Interviewer: The target is profilin from Rhabditida nematodes: MSWNDIIDQYLIKTGAVSKAAICGFDGSIWGKSDNFKLEESEAAAASQCFKSKDFVLGTGVVLEGVKYYVLQADDERVIGRKGSSGFFIYTSNRAVIISVYEDGLLPGTCSKATGALADYFKTINY

The starting design is a 66-residue minibinder: GMSKKEKKEKIEKTIFYIEQIFAKLEEIEKEEKKIEEEGSEEARERRAVLISNLIKVIRQLIRLLQ

A model of the two together, with the target as the first chain:
Amino acid sequence: MSWNDIIDQYLIKTGAVSKAAICGFDGSIWGKSDNFKLEESEAAAASQCFKSKDFVLGTGVVLEGVKYYVLQADDERVIGRKGSSGFFIYTSNRAVIISVYEDGLLPGTCSKATGALADYFKTINY
Amino acid sequence: GMSKKEKKEKIEKTIFYIEQIFAKLEEIEKEEKKIEEEGSEEARERRAVLISNLIKVIRQLIRLLQ
Repeated sequence: MSWNDIIDQYLIKTGAVSKAAICGFDGSIWGKSDNFKLEESEAAAASQCFKSKDFVLGTGVVLEGVKYYVLQADDERVIGRKGSSGFFIYTSNRAVIISVYEDGLLPGTCSKATGALADYFKTINY
Repeated sequence: GMSKKEKKEKIEKTIFYIEQIFAKLEEIEKEEKKIEEEGSEEARERRAVLISNLIKVIRQLIRLLQ
């Protein structure tokens, strides 16, 4: 099962998440949904946000050229919003999982799905 | 001596910090409503985290303006 298949099956096809990516801590994109126009520089910054949690609270996070307000940043996740859209970045042992919810989707559902996948990765040492 | 470009970038960054503060205040208000209506302990915890983060952003803004 590819990284793209994991994203599609557990995040996108469930209807919980609009767009998603899995990135290594070095910023490399392991997989993403087809609709996620994530730039390499954005993935690199997102994969490093846990090293500078207080800083991103003020600078925001950029995904697909959209600059999101960061509401929360702790050791497990970073949460952001822009209007009715938002993002979650969850960390695991080896990766970050980036999810975007858009208009019509619920932040709580997106968070729960993303967090569950990150928890699963932790159980298998990813 | 800051250049005209550097001054514009600082103004834009300052505005974004202010927008960040308002976004957090809006979320704090939502959690306060949940506490008032539901007595939710989860909402109290989320509110506490948001207040802590708001203070951090305000401190960063003050440093930017110095």

Where do they meet?

Designer: Two binder helices lie across target strand residues Lys67 to Ala73 and Arg81, helical residues Asp54 and Leu57 to Thr59, and loop residue Gly60. All structures and outcomes here are computer predictions, untested by experiment. Each trial modifies the best design so far, called the reference, and is compared with it.

Interviewer: Take Phe16Ala with Gln20Arg, on the first helix. Phe16 rests against target Thr59, Gly60, Lys67 and Tyr69. Gln20 touches Tyr69 and hydrogen-bonds to the target backbone at Leu57 and Val70. Do these replacements damage the interface?

Designer: Yes, predicted binding suffers badly, and no reliable pose emerges. Alanine removes a broad ring, while arginine is longer than glutamine and charged. Either could be responsible.

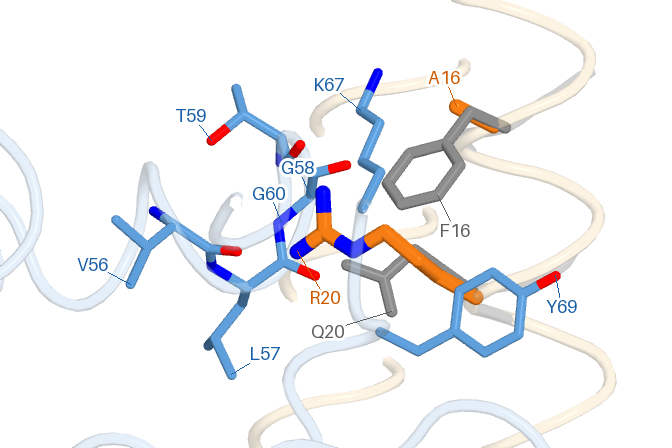
Phe16Ala and Gln20Arg overlaid on the earlier pose near target Leu57, Thr59 and Tyr69, with old side chains gray, new ones orange and target residues blue. In every panel, a dashed line is a polar contact in that particular model; the text counts only contacts that most of the models share.

Interviewer: Phe16Ile changes that ring again, alongside Val49Tyr on the second helix, where valine touches target Gln72. Tighter or looser than the reference?

Designer: Far looser, by prediction, with the binder's placement uncertain. Branched isoleucine may cover the target poorly, or tyrosine may be too bulky.

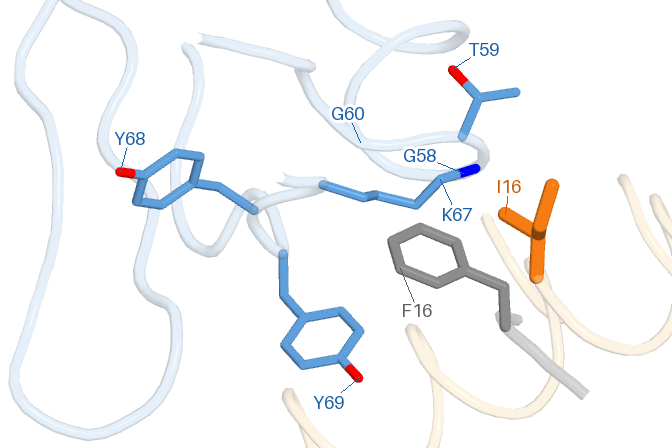
Phe16Ile beside target Thr59, Gly60, Lys67 and Tyr69.

Interviewer: Now Glu19Ile with Lys24Gln. Glu19 leans on target Tyr69 and hydrogen-bonds to it. Lys24 touches target Leu71 and bonds to the backbone of Leu57 and Val70. Beneficial, detrimental or neutral?

Designer: Strongly detrimental in the model, which finds no dependable pose. Isoleucine's side chain cannot hydrogen-bond and glutamine has less reach than lysine, so both may cost contacts.

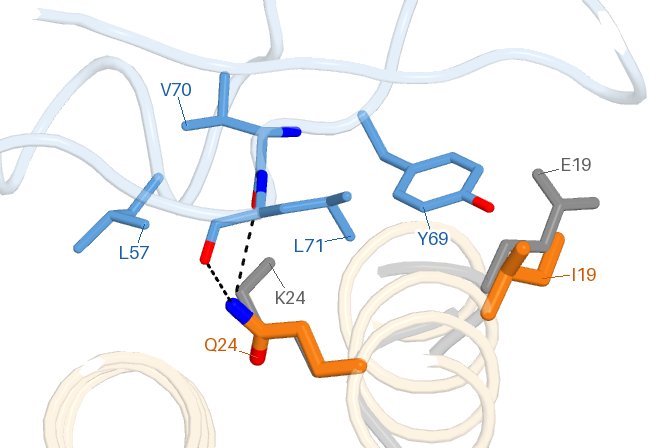
Glu19Ile and Lys24Gln near target Leu57, Tyr69, Val70 and Leu71.

Interviewer: Phe16Tyr and Glu19Trp alter two residues that touch target Tyr69. Do they weaken or strengthen the grip?

Designer: They weaken the predicted grip greatly, leaving no trustworthy arrangement. An added hydroxyl and a large indole may crowd the area around Tyr69.

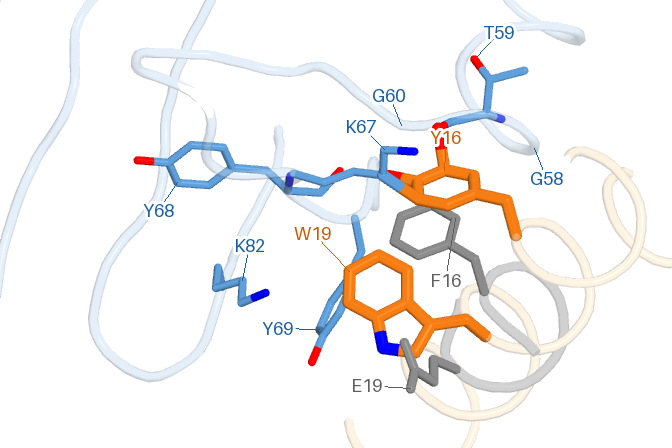
Phe16Tyr and Glu19Trp around target Thr59, Lys67 and Tyr69.

Interviewer: On the second helix, Asn53 hydrogen-bonds to the backbone of target Leu71, Lys56 forms a salt bridge with target Asp54, and both touch Leu57. Verdict on Asn53Gln with Lys56Met?

Designer: Very detrimental, as computed, and the pose is unresolved. Methionine cannot make the salt bridge, and glutamine's extra carbon may misplace the amide.

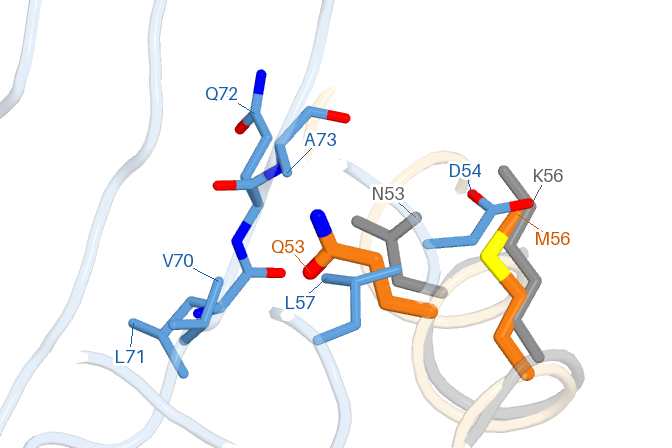
Asn53Gln and Lys56Met overlaid on the earlier pose near target Asp54, Leu57 and Leu71.

Interviewer: Binder Glu26 and Glu27 both form salt bridges with target Arg81, and Glu27 also touches Leu71. Do Glu26His and Glu27Asp harm the interface?

Designer: Yes, binding likely suffers severely, with no convincing pose. Histidine gives up a negative charge and aspartate shortens the other's reach, which may leave Arg81 poorly paired.

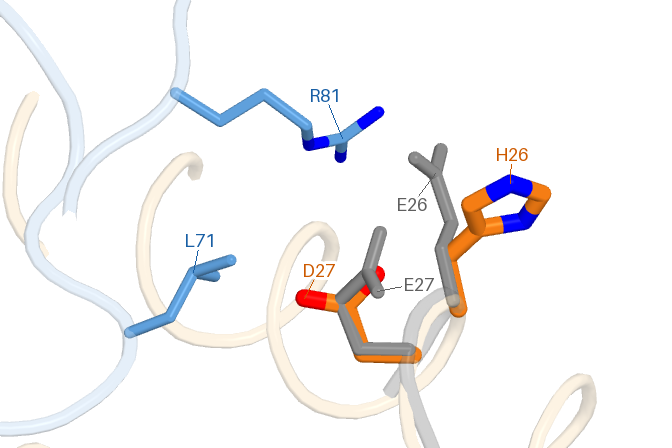
Glu26His and Glu27Asp overlaid on the earlier pose beside target Leu71 and Arg81.

Interviewer: Binder Tyr17 lies against target Gly58, and Val49 against Gln72. Does Tyr17Thr with Val49Phe bind more tightly or more loosely?

Designer: Much more loosely, the model says. Phe49 reaches target Gln72, Ala73 and Asp74, but Thr17 makes no lasting contact. Binder Lys24 loses its bond to Leu57, Asn53 its bond to Leu71, and Lys56 its contact with Leu57. Extra bulk at one end and less at the other may tilt the binder.

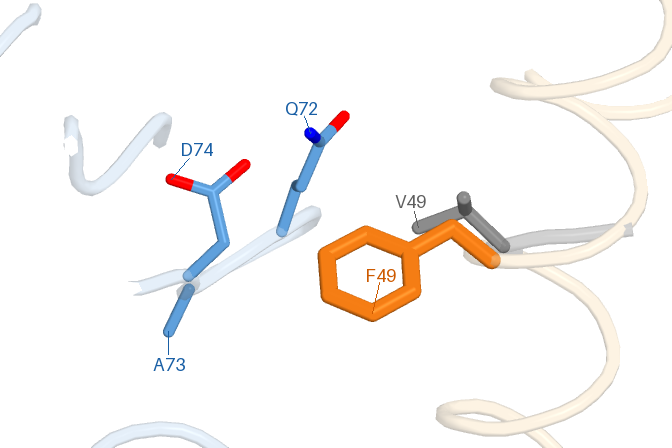
Val49Phe beside target Gln72, Ala73 and Asp74.

Interviewer: Glu27Asp returns with Asn53Lys, changing the residue that bridges to target Arg81 and the one bonded to Leu71's backbone. Which label fits?

Designer: Detrimental, by a wide predicted margin, and no clear pose forms. Aspartate may fall short, or lysine may be too long for asparagine's place.

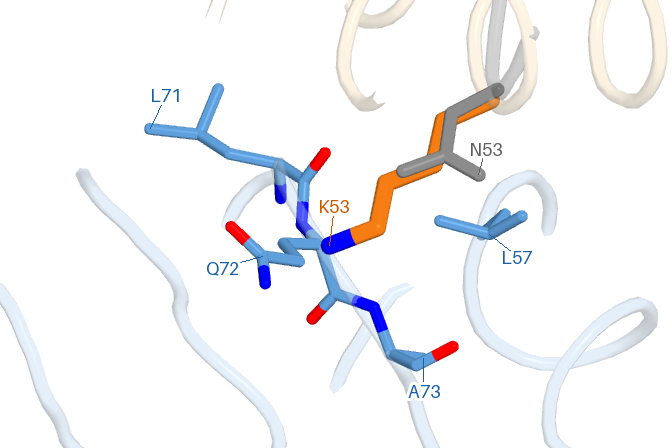
Asn53Lys overlaid on the earlier pose near target Leu57, Leu71 and Gln72.

Interviewer: Binder Gln20 bonds to the target backbone at Leu57 and Val70, and Gln60 does so at Asp54. What do Gln20Tyr and Gln60Lys do to the grip?

Designer: They are expected to weaken it sharply, and the placement is unreliable. A rigid ring probably cannot reproduce Gln20's two bonds, though the new lysine may contribute.

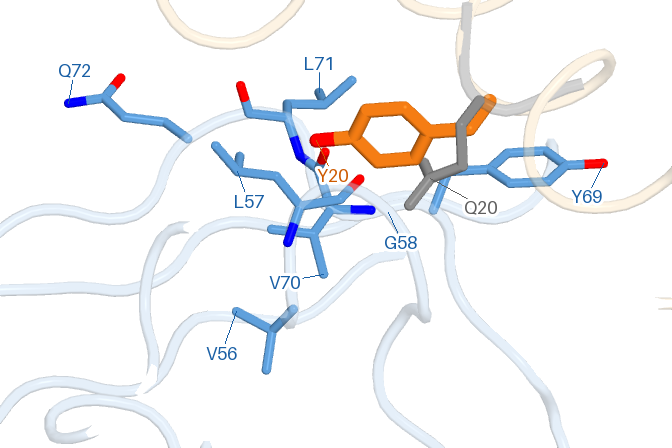
Gln20Tyr overlaid on the earlier pose among target Leu57, Tyr69 and Val70.

Interviewer: Verdict on Phe16Tyr with Gln60Glu, changing the ring beside target Tyr69 and the amide bonded to Asp54?

Designer: Heavily detrimental in prediction, without a credible pose. Glutamate puts a negative charge near acidic Asp54, and tyrosine's hydroxyl may fit poorly. The pair cannot separate these effects.

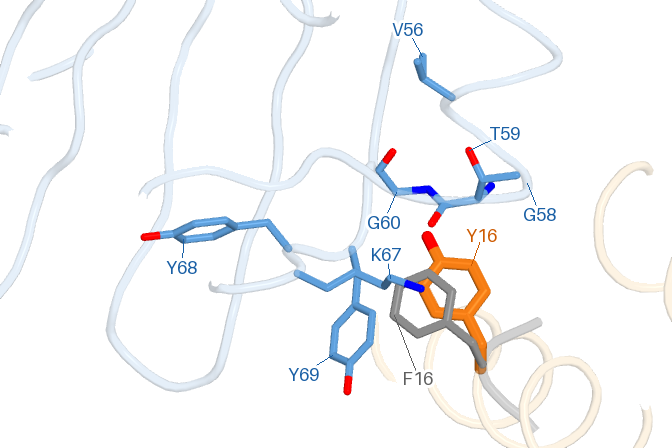
Phe16Tyr near target Thr59, Gly60, Lys67 and Tyr69.

Interviewer: Does Phe16Ile alone damage the interface, where phenylalanine spans target Thr59, Gly60, Lys67 and Tyr69?

Designer: Yes, predicted binding drops steeply. Ile16 touches only Thr59. Binder Glu19 loses its bond to Tyr69, Gln20 its bond to Leu57, and Glu26 its bridge to Arg81. This isolates position 16 and suggests that the flat ring seats the whole first helix in a way mere hydrophobicity cannot.

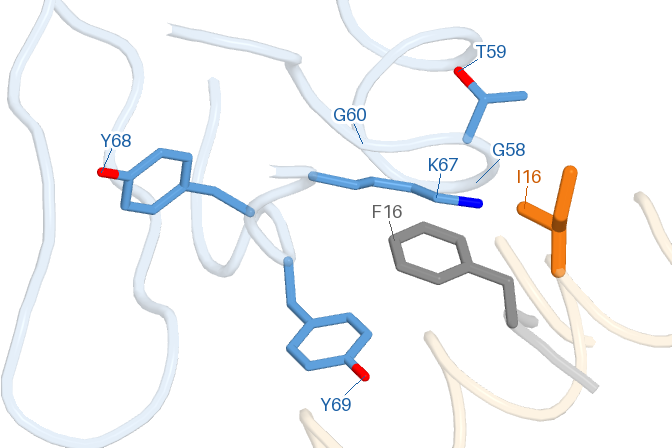
Phe16Ile against target Thr59, with Gly60, Lys67 and Tyr69 nearby.

Interviewer: Gln60Tyr alone replaces the amide bonded to target Asp54's backbone. Tighter or looser?

Designer: Far looser, as modelled. Tyr60 keeps that bond and adds contact with target Leu57 and Gly58. However, binder Gln20 loses its bond to Val70, Lys24 its bond to Leu57, and Lys56 its packing against Asp54. The ring may be too bulky here.

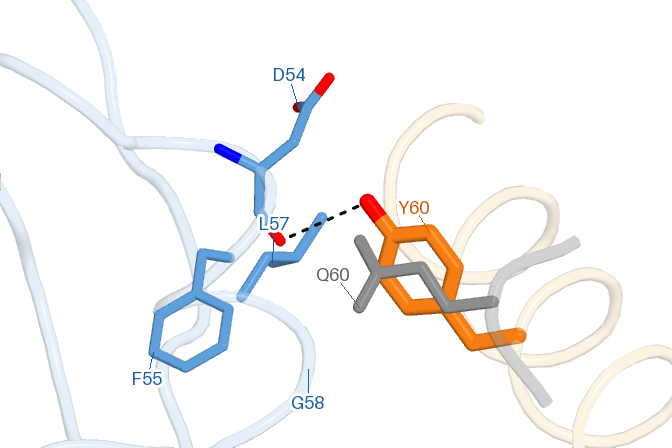
Gln60Tyr beside target Asp54, Leu57 and Gly58.

Interviewer: Next, Ala23Val with Gln60Met. Alanine touches target Tyr69, and glutamine has that bond to Asp54. Beneficial, detrimental or neutral?

Designer: Beneficial in the prediction, so both replacements enter the reference. Val23 still touches Tyr69, while Met60 trades the bond for contact with target Gly58. Modest nonpolar additions may fit these surfaces better, though neither can be credited alone. The same three neighboring contacts vanish as with Tyr60, so their loss cannot by itself explain that outcome.

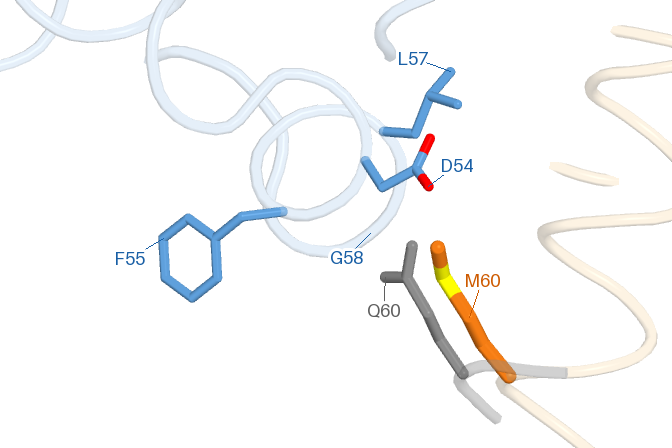
Gln60Met near target Asp54, Leu57 and Gly58.

Interviewer: On that reference, Asn53Val replaces the residue touching target Leu57 and bonded to Leu71's backbone. Does the grip weaken or strengthen?

Designer: The computed grip weakens greatly, and the pose becomes uncertain. Valine's side chain cannot make the bond. Since variants carrying glutamine or lysine also fare badly, a short amide probably suits this spot.

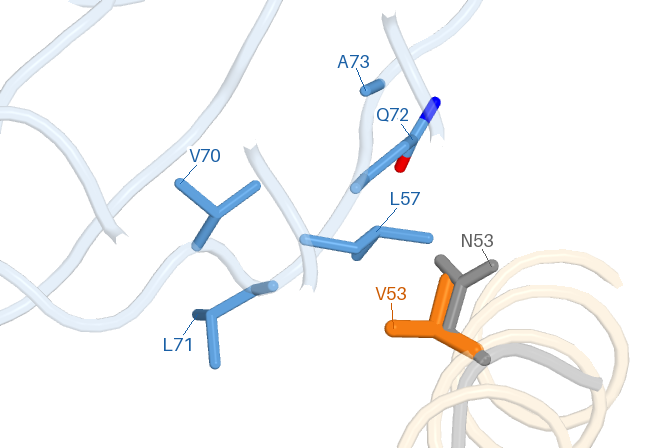
Asn53Val overlaid on the earlier pose near target Leu57 and Leu71.

Interviewer: Binder Lys30 sits close to target Arg81, positive beside positive. Verdict on Lys30Ala?

Designer: Severely detrimental, according to the model, with no settled pose. Removing a repulsion might be expected to help, and the target contacts do not explain the result. Lysine may help organize the binder's nearby glutamates, but that is speculation.

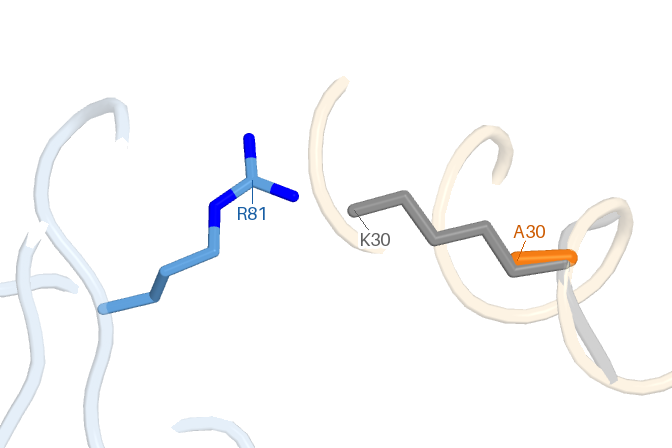
Lys30Ala overlaid on the earlier pose beside target Arg81.

Interviewer: Binder Tyr17 and Met60 both rest on target Gly58. Do Tyr17Ala and Met60Trp damage the interface?

Designer: Yes, binding likely suffers greatly. Trp60 still touches Gly58, and binder Gln20 regains its bond to Val70, but Ala17 has no consistent contact. Glycine leaves an exposed patch that Tyr17 may need to cover, or tryptophan may be oversized, as tyrosine seems to be at 60.

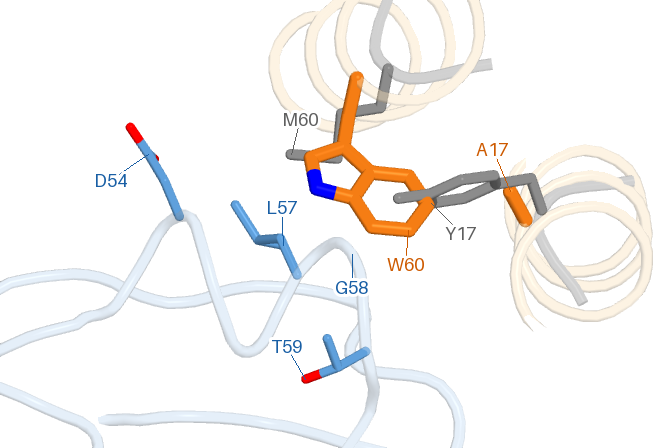
Tyr17Ala and Met60Trp around target Leu57, Gly58 and Thr59.

Interviewer: Binder Lys24 now touches target Leu71 and bonds to Val70's backbone. Does Lys24Phe bind more tightly or more loosely?

Designer: More tightly, by prediction, and it becomes the reference. Phe24 lies on Leu71 without the hydrogen bond. Binder Gln20 recovers its bond to Val70 while losing one to Gly58, and Val23 gains contact with Leu71 and Arg81. Phe16 slips off target Gly60, and Leu50 off Leu71. A nonpolar ring probably suits the leucine and leaves Val70's backbone to Gln20.

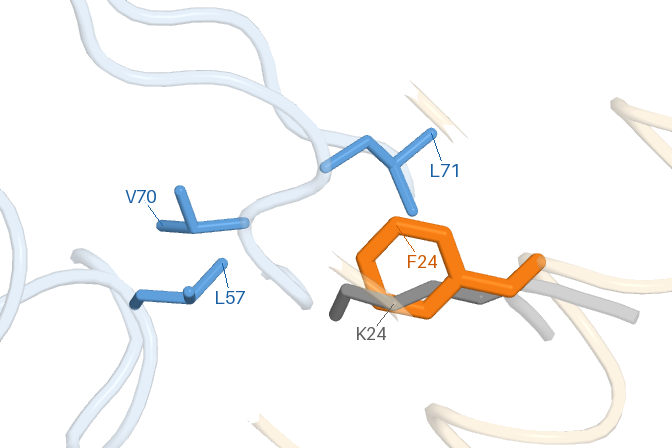
Lys24Phe beside target Leu57, Val70 and Leu71.

Interviewer: Binder Glu19 touches and hydrogen-bonds to target Tyr69, while Leu50 now only grazes Leu71. How would you label Glu19Trp with Leu50Tyr?

Designer: Strongly detrimental, as predicted. Trp19 touches Tyr69 without the bond. Tyr50 reaches Leu71 and Phe24 gains Leu57, but Val23 loses Leu71 and Arg81. The missing bond or the added bulk may unseat the helix.

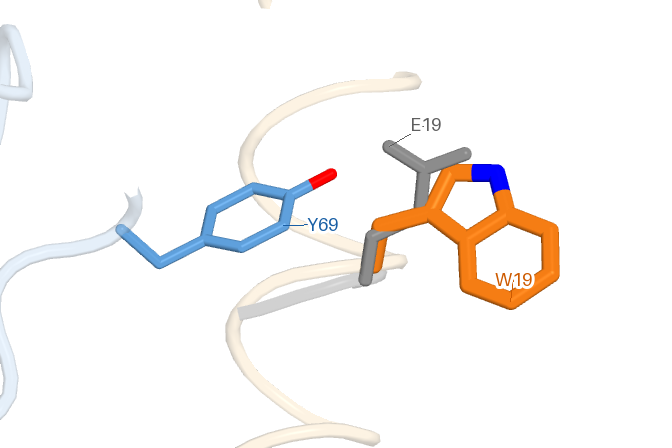
Glu19Trp beside target Tyr69.

Interviewer: Phe24Trp enlarges the ring lying on target Leu71. Weaker or stronger grip?

Designer: Much weaker in the model. Trp24 touches target Leu57, Val70 and Leu71 and bonds to the backbone of the latter two, while binder Phe16 gains Gly58 and Gly60. Yet Gln20 loses its bond to Val70, and Val23 loses Leu71 and Arg81. The indole seems to make its contacts at its neighbors' expense.

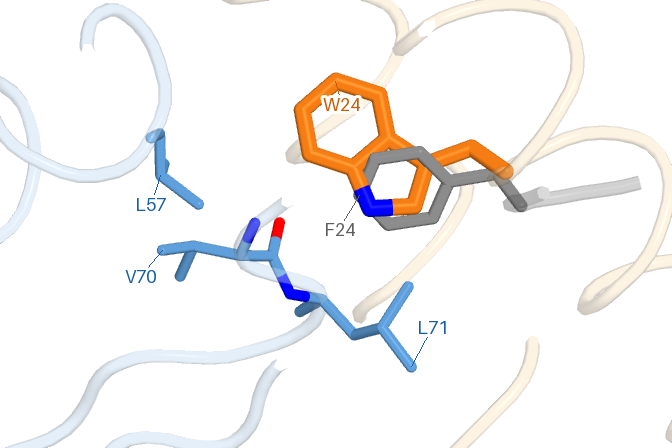
Phe24Trp against target Leu57, Val70 and Leu71.

Interviewer: Which design is best overall?

Designer: The one carrying Ala23Val, Lys24Phe and Gln60Met. It is predicted to bind far better than the start, with a confidently modelled interface: GMSKKEKKEKIEKTIFYIEQIFVFLEEIEKEEKKIEEEGSEEARERRAVLISNLIKVIRMLIRLLQ

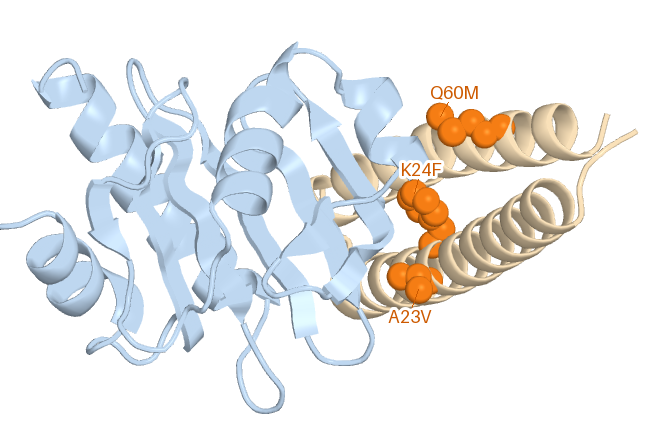
The final complex, with the target pale blue, the binder pale orange and side chains that differ from the start as orange spheres.

Interviewer: What does this target want from a binder?

Designer: The predictions favor nonpolar side chains of fitting size: Phe16 over target Thr59, Lys67 and Tyr69, Phe24 on Leu71 and, as a pair, Val23 by Tyr69 and Met60 by Leu57 and Gly58. They also favor a short amide, Asn53, at Leu71's backbone, and keeping Lys30 despite its charge.

With less certainty, since these change only in pairs, they favor Gln20 for backbone bonds, Glu19 for target Tyr69, Glu26 and Glu27 for Arg81, Lys56 for Asp54, Tyr17 over Gly58 and a small Val49 by Gln72.

They disfavor shrinking the ring at binder position 16, removing the amide at 53, and installing tryptophan at 24 or large rings at 60. A side chain that gains contacts can still lower predicted binding, perhaps by displacing its neighbors.